# Editing an antibody Fv against a phosphopantetheine attachment site family protein

The target is a phosphopantetheine attachment site family protein.

Target sequence: MTTAINTLELLRKEAAKILNIEAVESNVGLGELGIDSLNVVELIVFCEQLYGSIDPEQLNITQYTTLEQLDAQLHEQQTA

Starting Fv, numbered sequentially along each chain: VH: QITLKESGPTLVKPTQTLTLTCTFSGFSLSTGVIEFSWIRQPPGKALEWLASIYQIDLKEYNPSLKSRLTVTKDTSKNQVVLTMTNMDPVDTATYYCARDSTSDPGYWGQGTLVTVSS VL: DIQMTQSPSSLSTSVGDRVTITCRASQDIKKYLAWYQQKPGKAPKLLIYDADTLKSGVASRFSGSGSGTDFTFTISSLQPEDVATYFCQQNHETPLTFGQGTKLEIK

The predicted pose of the binder on its target:
Amino acid sequence: MTTAINTLELLRKEAAKILNIEAVESNVGLGELGIDSLNVVELIVFCEQLYGSIDPEQLNITQYTTLEQLDAQLHEQQTA
Amino acid sequence: QITLKESGPTLVKPTQTLTLTCTFSGFSLSTGVIEFSWIRQPPGKALEWLASIYQIDLKEYNPSLKSRLTVTKDTSKNQVVLTMTNMDPVDTATYYCARDSTSDPGYWGQGTLVTVSS
Amino acid sequence: DIQMTQSPSSLSTSVGDRVTITCRASQDIKKYLAWYQQKPGKAPKLLIYDADTLKSGVASRFSGSGSGTDFTFTISSLQPEDVATYFCQQNHETPLTFGQGTKLEIK
């Protein structure tokens, strides 16, 4: 689910910043992007700051998770 | 209900710096991401996005104007401030502030016309 | 930068008529598109976001559809208070960009 604020683009930009590259694909798994376990923690901290409150234990994050899927999971938490 | 109001000078001379303040009030039980934006509209022309600032200190600027723009916020005063340097007559426009959230988007101030003329 | 092209640039029709306005993006913006209404001297009013999501409190005669590059805004039965200029806006990527608008008038 998308919103009036493009949160996926915010996630994409932060991931690129964490990896110190210009851009990342939003439909490619985190592992394939080169995002390691420390980078996942950094990304989760960004999401906590951005949303004010999230439940990281409710996120299903693996090396195969894409930024699009992460974005969808975050929105599901906001509507529950 | 959330309301926003732009304040600042309505007449600015070329080369001067414009400072606009957006004061927001009212209460919303919004959760999620909150974004404040500055948008301008020259008379008879399309809207142009200038800058955004999020509830966290994350900022985004229109690249064509980035060297001239600074956006800041003061949460204790419920204010977002835009500074735009080196004003030129082509910058004459109505300037709007807006607030969006992932749960309740689309709140705009009434706008303030800024005329840049000698 | 993503260019947003609206058509028509102006439209004159009768109360009760169905109004259709289109917006084309210069590249794929998925569903990251909003529609605004603006009356003279007033701020834009958000009607639709995410291409087809009606903002709370907006009349149900307004609707949107589309994805990718081609988007449609519809007023099912034009009312006198709908006289305004209508804009699309993409939020797929910065800089956020707006269409030039469609001026809607009643015959």
């Amino acid at each position: 689910m998308t919103t009036a604020i493009n949160t996926l683009e915010l996630l994409r930009k932060e991931a690129a910043k964490i990896l110190n590259i210009e851009a990342v694909e939003s439909n490619v798994g985190l592992g394939e992007l080169g995002i390691d376990s420390l980078n996942v923690v950094e990304l989760i901290v960004f999401c906590e700051q951005l949303y004010g409150s999230i439940d990281p234990e409710q996120l299903n994050i693996t090396q195969y998770t894409t930024l699009e899927q992460l974005d969808a999971q975050l929105h599901e938490q906001q509507t529950a | 209900q959330i309301t926003l109001k732009e304040s600042g000078p309505t007449l600015v001379k070329p080369t001067q710096t414009l400072t606009l303040t957006c004061t927001f009030s009212g209460f919303s039980l919004s959760t999620g991401v909150i974004e404040f934006s500055w948008i301008r509209q020259p008379p008879g022309k399309a809207l142009e996005w200038l800058a955004s600032i999020y509830q966290i200190d994350l900022k985004e600027y229109n690249p064509s104007l980035k060297s001239r723009l600074t956006v800041t916020k003061d949460t204790s005063k419920n204010q977002v401030v835009l500074t735009m340097t080196n004003m030129d007559p082509v910058d004459t426009a109505t300037y709007y502030c807006a607030r969006d959230s992932t749960s309740d988007p689309g709140y705009w101030g009434q706008g303030t016309l800024v005329t840049v003329s000698s | 930068d993503i260019q947003m092209t609206q058509s028509p640039s102006s439209l004159s029709t009768s109360v009760g008529d169905r109004v259709t306005i289109t917006c084309r993006a210069s590249q794929d913006i998925k569903k990251y598109l909003a529609w605004y209404q603006q009356k003279p001297g007033k701020a834009p009013k958000l009607l639709i976001y995410d291409a087809d999501t009606l903002k709370s409190g907006v009349a149900s005669r307004f609707s949107g559809s589309g994805s990718g590059t081609d988007f449609t805004f519809t007023i099912s039965s034009l009312q006198p208070e709908d006289v305004a200029t209508y804009f699309c806006q993409q939020n797929h990527e910065t800089p956020l960009t707006f269409g030039q608008g469609t001026k809607l008038e009643i015959k």

All structures and outcomes described here are computed predictions that no experiment has verified.

## Round 1

Heavy-chain E35R with light-chain Y32F appears to improve predicted binding. Heavy-chain position 35 reverses its charge yet still rests against target I5. The light-chain ring loses its hydroxyl, its hydrogen bond to target N6 and its contact with T2, but stays against N6. Neither edit can be credited alone, and both enter the reference, the best design so far.

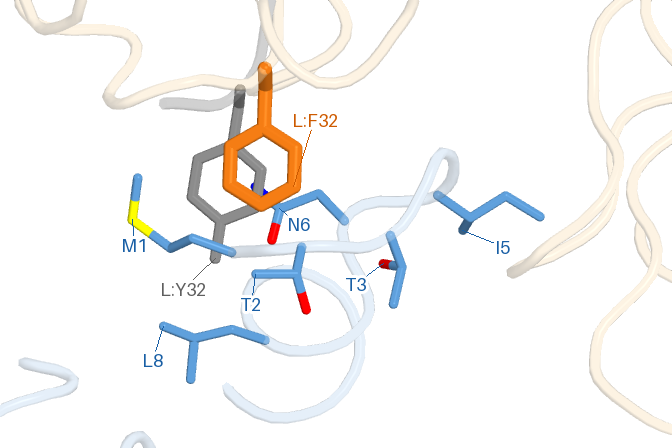
Light-chain Y32F near target T2 and N6, with the old side chain gray, the new one orange and target residues blue. Throughout, dashed lines are the polar contacts of just the one model drawn; the text follows the consensus of the predictions, so the two can differ.

## Round 2

Versus the reference, the heavy-chain G32P and S101G variant is predicted to be the weaker binder. Proline presses on target Y51, which glycine only grazes, while neighboring heavy-chain V33 loses that contact. Position 101 remains peripheral. Both edits alter backbone freedom, so loop shape may be responsible.

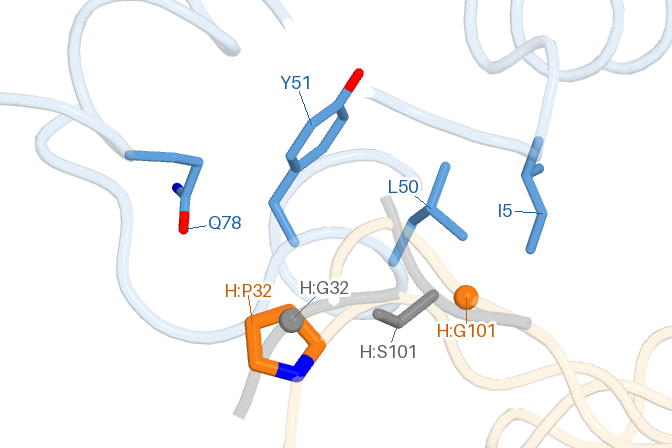
Heavy-chain G32P and S101G with target I5, L50, Y51 and Q78.

## Round 3

The light-chain F32E variant performs worse than the reference in the model. Glutamate forms a hydrogen bond to target N6 in place of the ring's packing. That bond probably cannot repay the lost surface and the cost of taking a charge out of water.

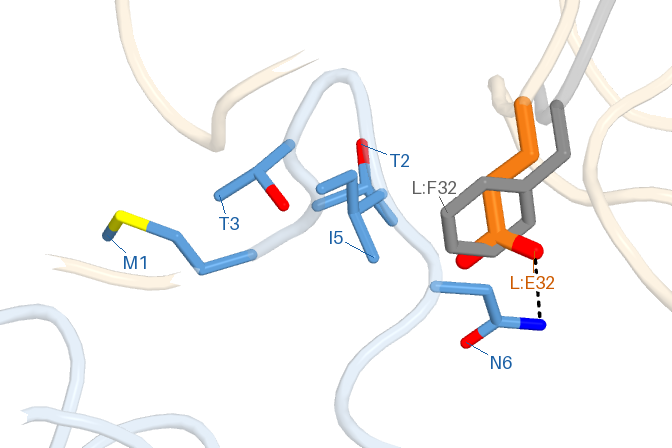
Light-chain F32E beside target T2, I5 and N6.

## Round 4

Following heavy-chain Y54D and light-chain N91F, the target is expected to be bound far more weakly. Aspartate gives up the tyrosine's hydrophobic contact with target L10. Phenylalanine lies along target T3, A4 and I5 but cannot keep the asparagine's hydrogen bond to the A4 backbone. Either loss could outweigh the added packing.

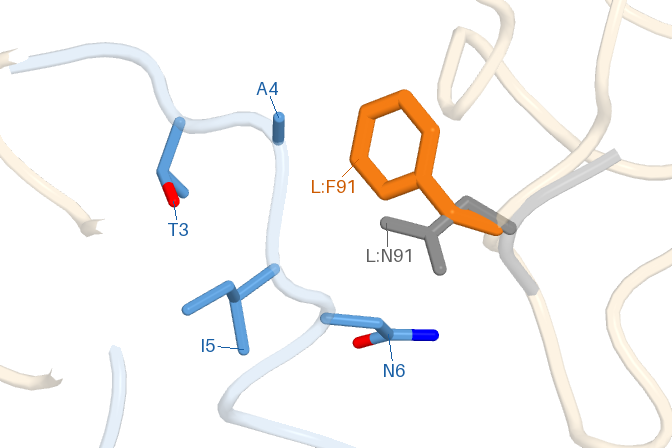
Light-chain N91F with target T3, A4, I5 and N6.

## Round 5

Light-chain Y49I appears to leave predicted binding about the same. This framework tyrosine touches target A4, whereas isoleucine makes no lasting contact, which suggests the interaction is dispensable. The reference keeps tyrosine.

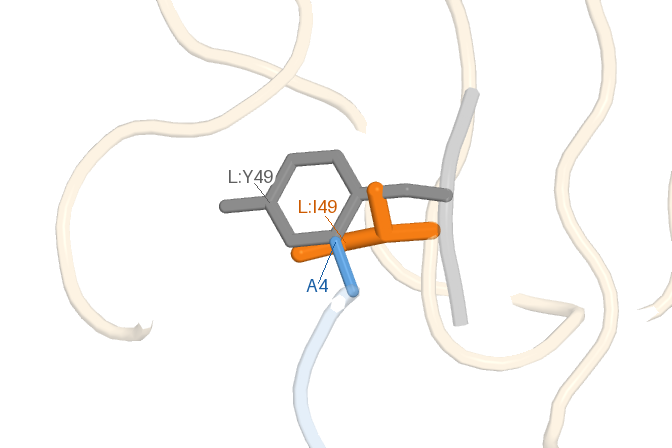
Light-chain Y49I near target A4.

## Round 6

The light-chain Y49M variant is predicted to bind about as well as the reference. Methionine meets target T2 instead of A4, and hydrogen bonds appear elsewhere, including one from light-chain D50 to target T3. These bring no evident gain, and the edit is dropped.

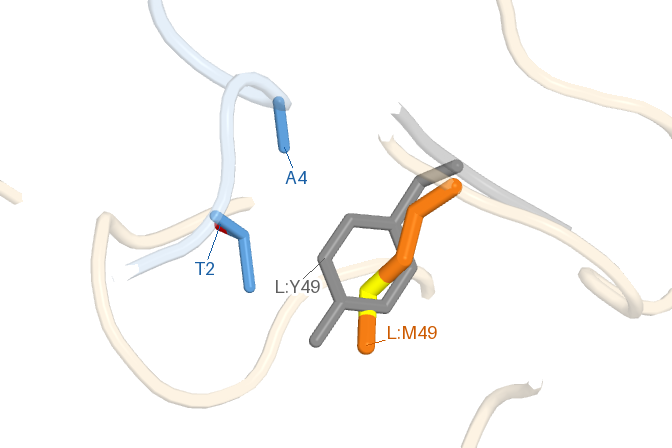
Light-chain Y49M with target T2 and A4.

## Round 7

The variant with heavy-chain I56N and light-chain G31 and K53, made by the edits K31G and T53K, performs better in the model and becomes the reference. Asparagine preserves the contacts with target Q49 and L50, and its amide may suit this partly polar surface. Light-chain G31 merely brushes target T2, while the new lysine reaches the T2 backbone with a hydrogen bond. The round does not separate their contributions.

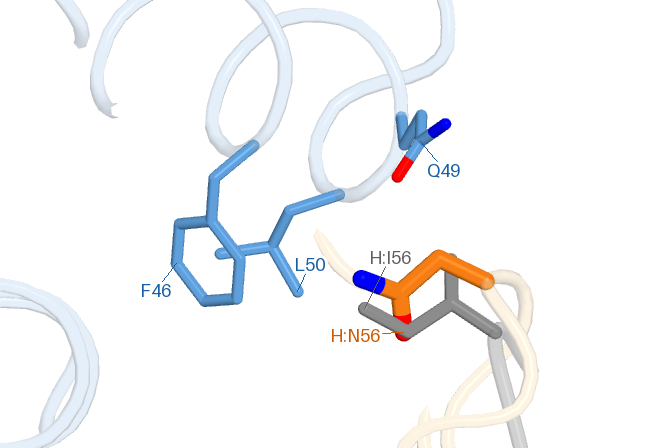
Heavy-chain I56N beside target F46, Q49 and L50.

## Round 8

Following heavy-chain N56K, the target is expected to be bound less well than by the reference. Lysine keeps target Q49 but exchanges L50 for G52. Heavy-chain V33 also leaves target L50, and heavy-chain E60 loses its salt bridge to target K13. A long, charged side chain here seems to unsettle nearby contacts.

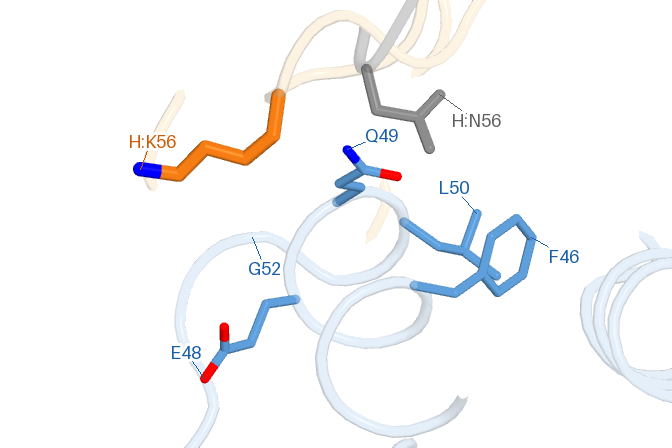
Heavy-chain N56K with target Q49, L50 and G52.

## Round 9

Light-chain K53T appears to have little effect on predicted binding. Restoring threonine removes the hydrogen bond to the target T2 backbone, so that bond is unlikely to explain the gain in round 7. Lysine stays in the reference.

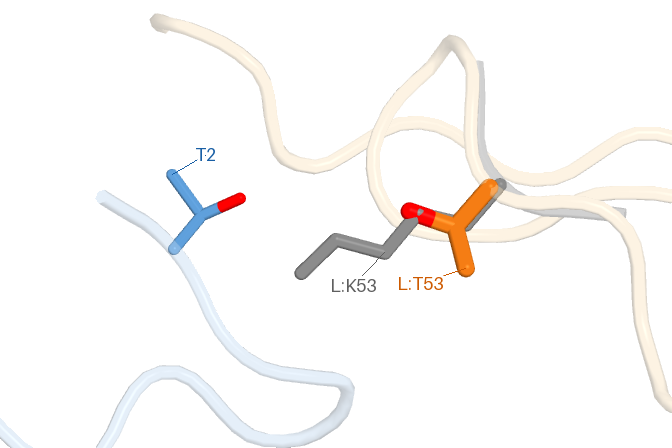
Light-chain K53T near target T2.

## Round 10

Versus the reference, the heavy-chain N56K and light-chain F32W variant is predicted to be a much weaker binder. As in round 8, lysine misses target L50 and the salt bridge to K13 breaks. Tryptophan spreads across target T3 to N6, while light-chain D50 loses its hold on target T3 and the A4 backbone. The drop exceeds that of N56K alone, suggesting that the larger ring crowds this segment.

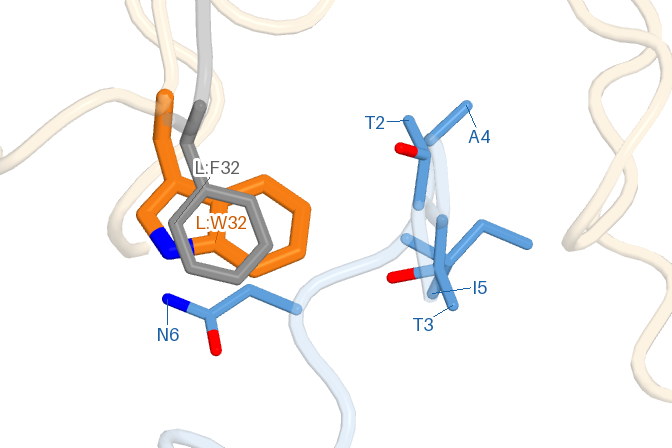
Light-chain F32W along target T2 to N6.

## Round 11

The variant combining heavy-chain E60D with light-chain F32N and K53S performs worse in the model. Aspartate retains the salt bridge to target K13, asparagine scarcely reaches target N6, and serine loses the bond to target T2. Since round 9 tolerates that last loss, the missing ring is a plausible cause, although hydrogen bonds to target A4 and K13 also disappear.

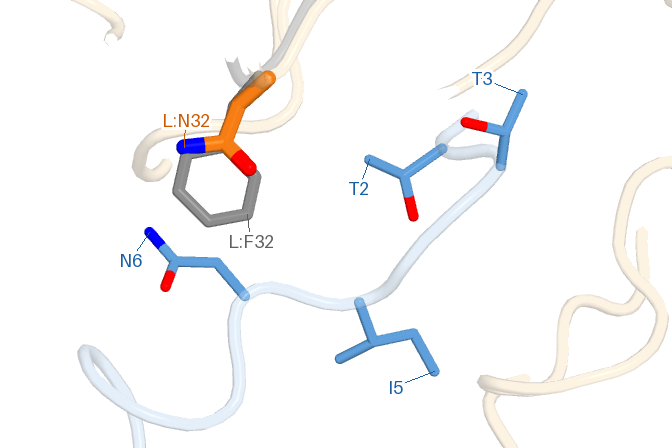
Light-chain F32N with target T2, T3 and N6.

## Round 12

Following heavy-chain T102I and light-chain D50Q and N91L, the target is expected to be bound about as well as before. Isoleucine keeps the main-chain hydrogen bond to target A4 and adds contact with Y51. Both light-chain edits remove hydrogen bonds to the A4 backbone. Gains and losses may cancel, or each may be small. The reference is unchanged.

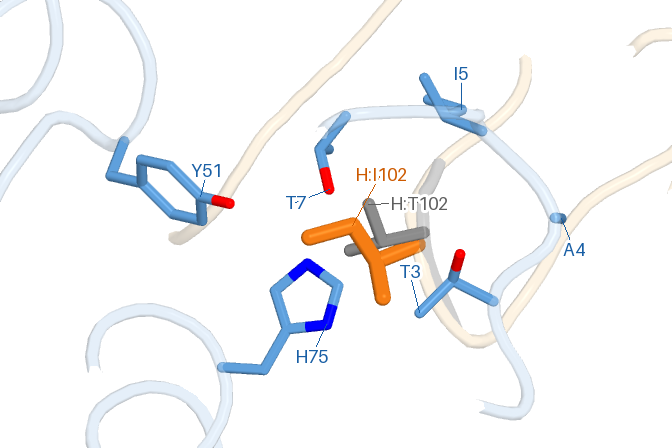
Heavy-chain T102I among target T3, A4 and Y51.

## Round 13

Heavy-chain Y54G and T102Q with light-chain G31M appear to impair predicted binding severely. Glycine abandons target L10 and L50, and the salt bridge to target K13 is lost. Glutamine gains a hydrogen bond to target H75, while methionine only skims target M1. As in round 4, a large drop accompanies removal of heavy-chain Y54, though neither round isolates it.

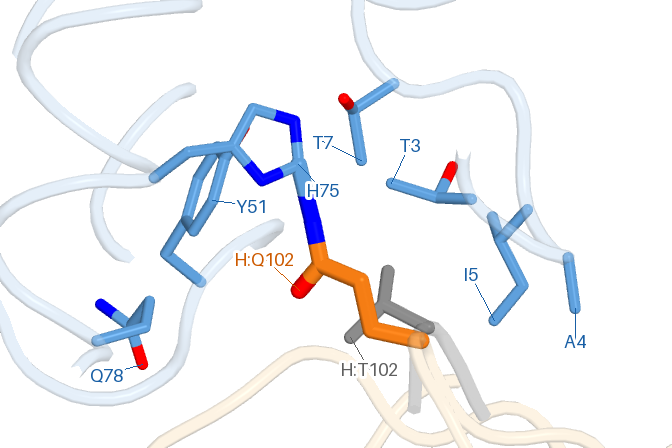
Heavy-chain T102Q with target T3, A4 and H75.

## Round 14

The variant with heavy-chain G32S and R35L and light-chain F32G is predicted to be a far weaker binder than the reference. Serine loses the glycine's backbone hydrogen bond to target Q78, leucine touches target A4 and I5, and light-chain G32 leaves target T2 and N6 uncovered. The whole Fv shifts on the target, making the cause hard to assign.

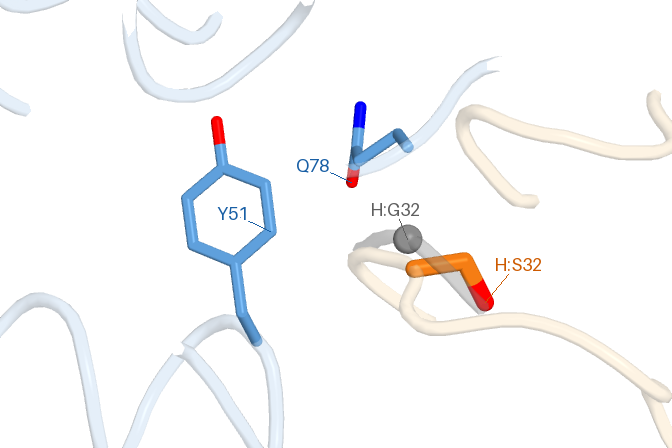
Heavy-chain G32S near target Y51 and Q78.

## Round 15

The light-chain G31T variant performs on par with the reference in the model and is not kept. A faint contact with target T2 vanishes, and light-chain F32 and D50 lose contacts along target T2 to A4. This edge of the interface seems forgiving. Together with round 9, this leaves heavy-chain I56N and removal of light-chain K31 as candidates for the gain in round 7.

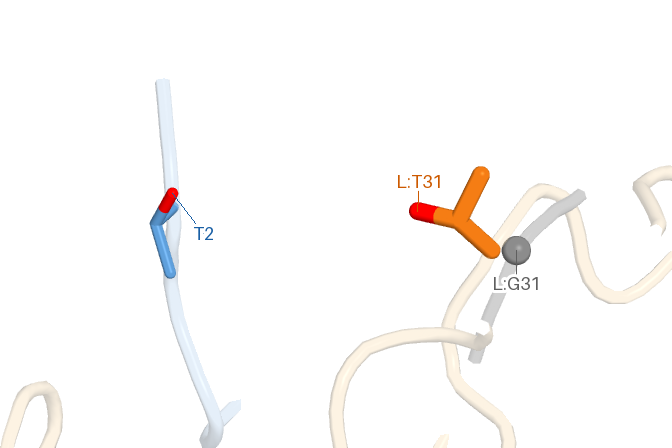
Light-chain G31T beside target T2.

## Round 16

Following heavy-chain S101L and light-chain T94I, the target is expected to be bound much less well. In the reference, the serine lies close to target A4 and I5, and the threonine forms a hydrogen bond to target K13. Both give way to larger nonpolar residues, but the variant cannot be placed reliably on the target, so no new contacts explain the result.

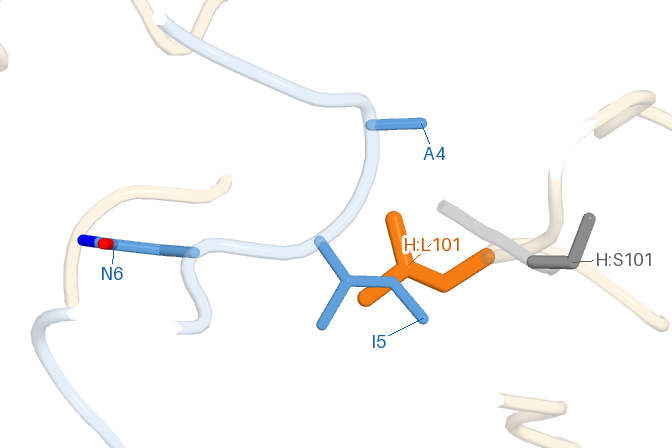
Heavy-chain S101L, laid onto the reference pose, with target A4, I5 and N6.

## Round 17

Heavy-chain Q55R appears to improve predicted binding and joins the reference. Glutamine has no stable contact, whereas arginine donates hydrogen bonds to the backbone of target Q49 and L50. These residues lie at the C-terminal end of a helix, where free carbonyls and a partial negative charge probably suit a long, positive side chain.

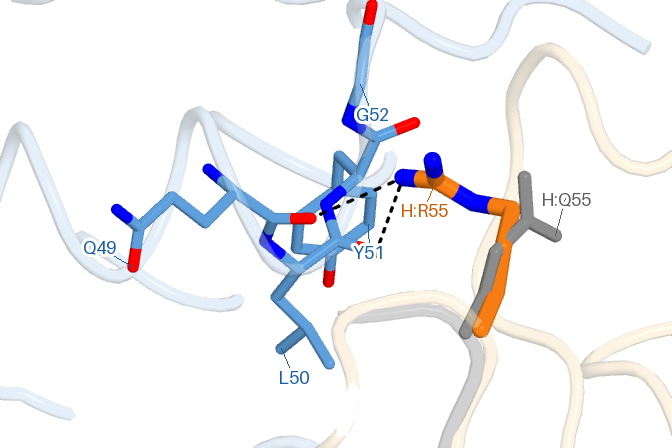
Heavy-chain Q55R with target Q49, L50, Y51 and G52.

## Round 18

Versus the reference, the heavy-chain R55Q and light-chain E93K variant is predicted to be the weaker binder. Glutamine forfeits the bonds to target Q49 and L50. Lysine stays against target E9 and removes a pairing of like charges, but any benefit seems too small to offset the lost arginine.

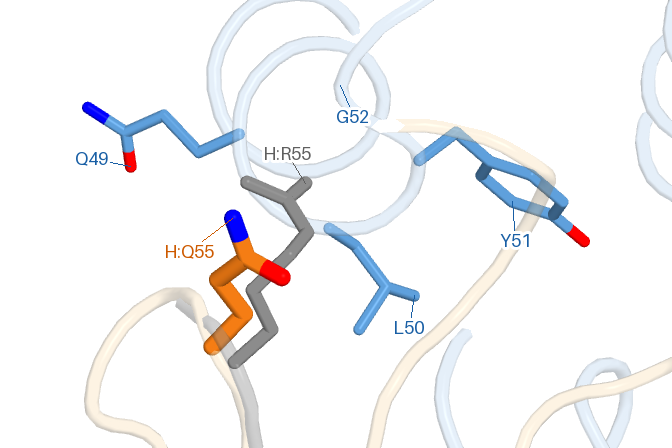
Heavy-chain R55Q beside target Q49, L50, Y51 and G52.

## The resulting design

The best design is that of round 17, which is predicted to bind far better than the start. It carries heavy-chain E35R, Q55R and I56N and light-chain K31G, Y32F and T53K.

Final sequence: VH: QITLKESGPTLVKPTQTLTLTCTFSGFSLSTGVIRFSWIRQPPGKALEWLASIYRNDLKEYNPSLKSRLTVTKDTSKNQVVLTMTNMDPVDTATYYCARDSTSDPGYWGQGTLVTVSS VL: DIQMTQSPSSLSTSVGDRVTITCRASQDIKGFLAWYQQKPGKAPKLLIYDADKLKSGVASRFSGSGSGTDFTFTISSLQPEDVATYFCQQNHETPLTFGQGTKLEIK

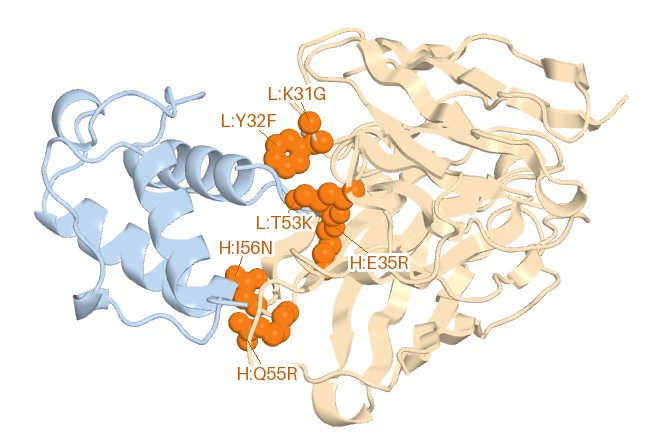
The final complex, with the target pale blue, the binder pale orange and side chains that differ from the start as orange spheres.

## What this target wants from a binder

At the helix end formed by target Q49 to Y51, the predictions favor arginine at heavy-chain 55, the only gain traced to a single edit, and asparagine over lysine at heavy-chain 56. Heavy-chain V33 and the aromatic Y54 cover hydrophobic target residues including I5, L10 and L50. Heavy-chain R35 also rests on target I5, and an acid at heavy-chain 60 pairs with target K13.

Along the target's N-terminal loop, the predictions favor phenylalanine at light-chain 32, set against target N6. Heavy-chain T102 and light-chain D50 and N91 form hydrogen bonds to the target A4 backbone, though they tolerate one joint replacement. Light-chain 31, 49 and 53 accept the single edits tried.

The predictions argue most directly against glutamate at light-chain 32 and lysine at heavy-chain 56. Combined edits also suggest avoiding loss of the heavy-chain Y54 ring, a smaller or bulkier residue at light-chain 32, and changes to heavy-chain G32 or S101.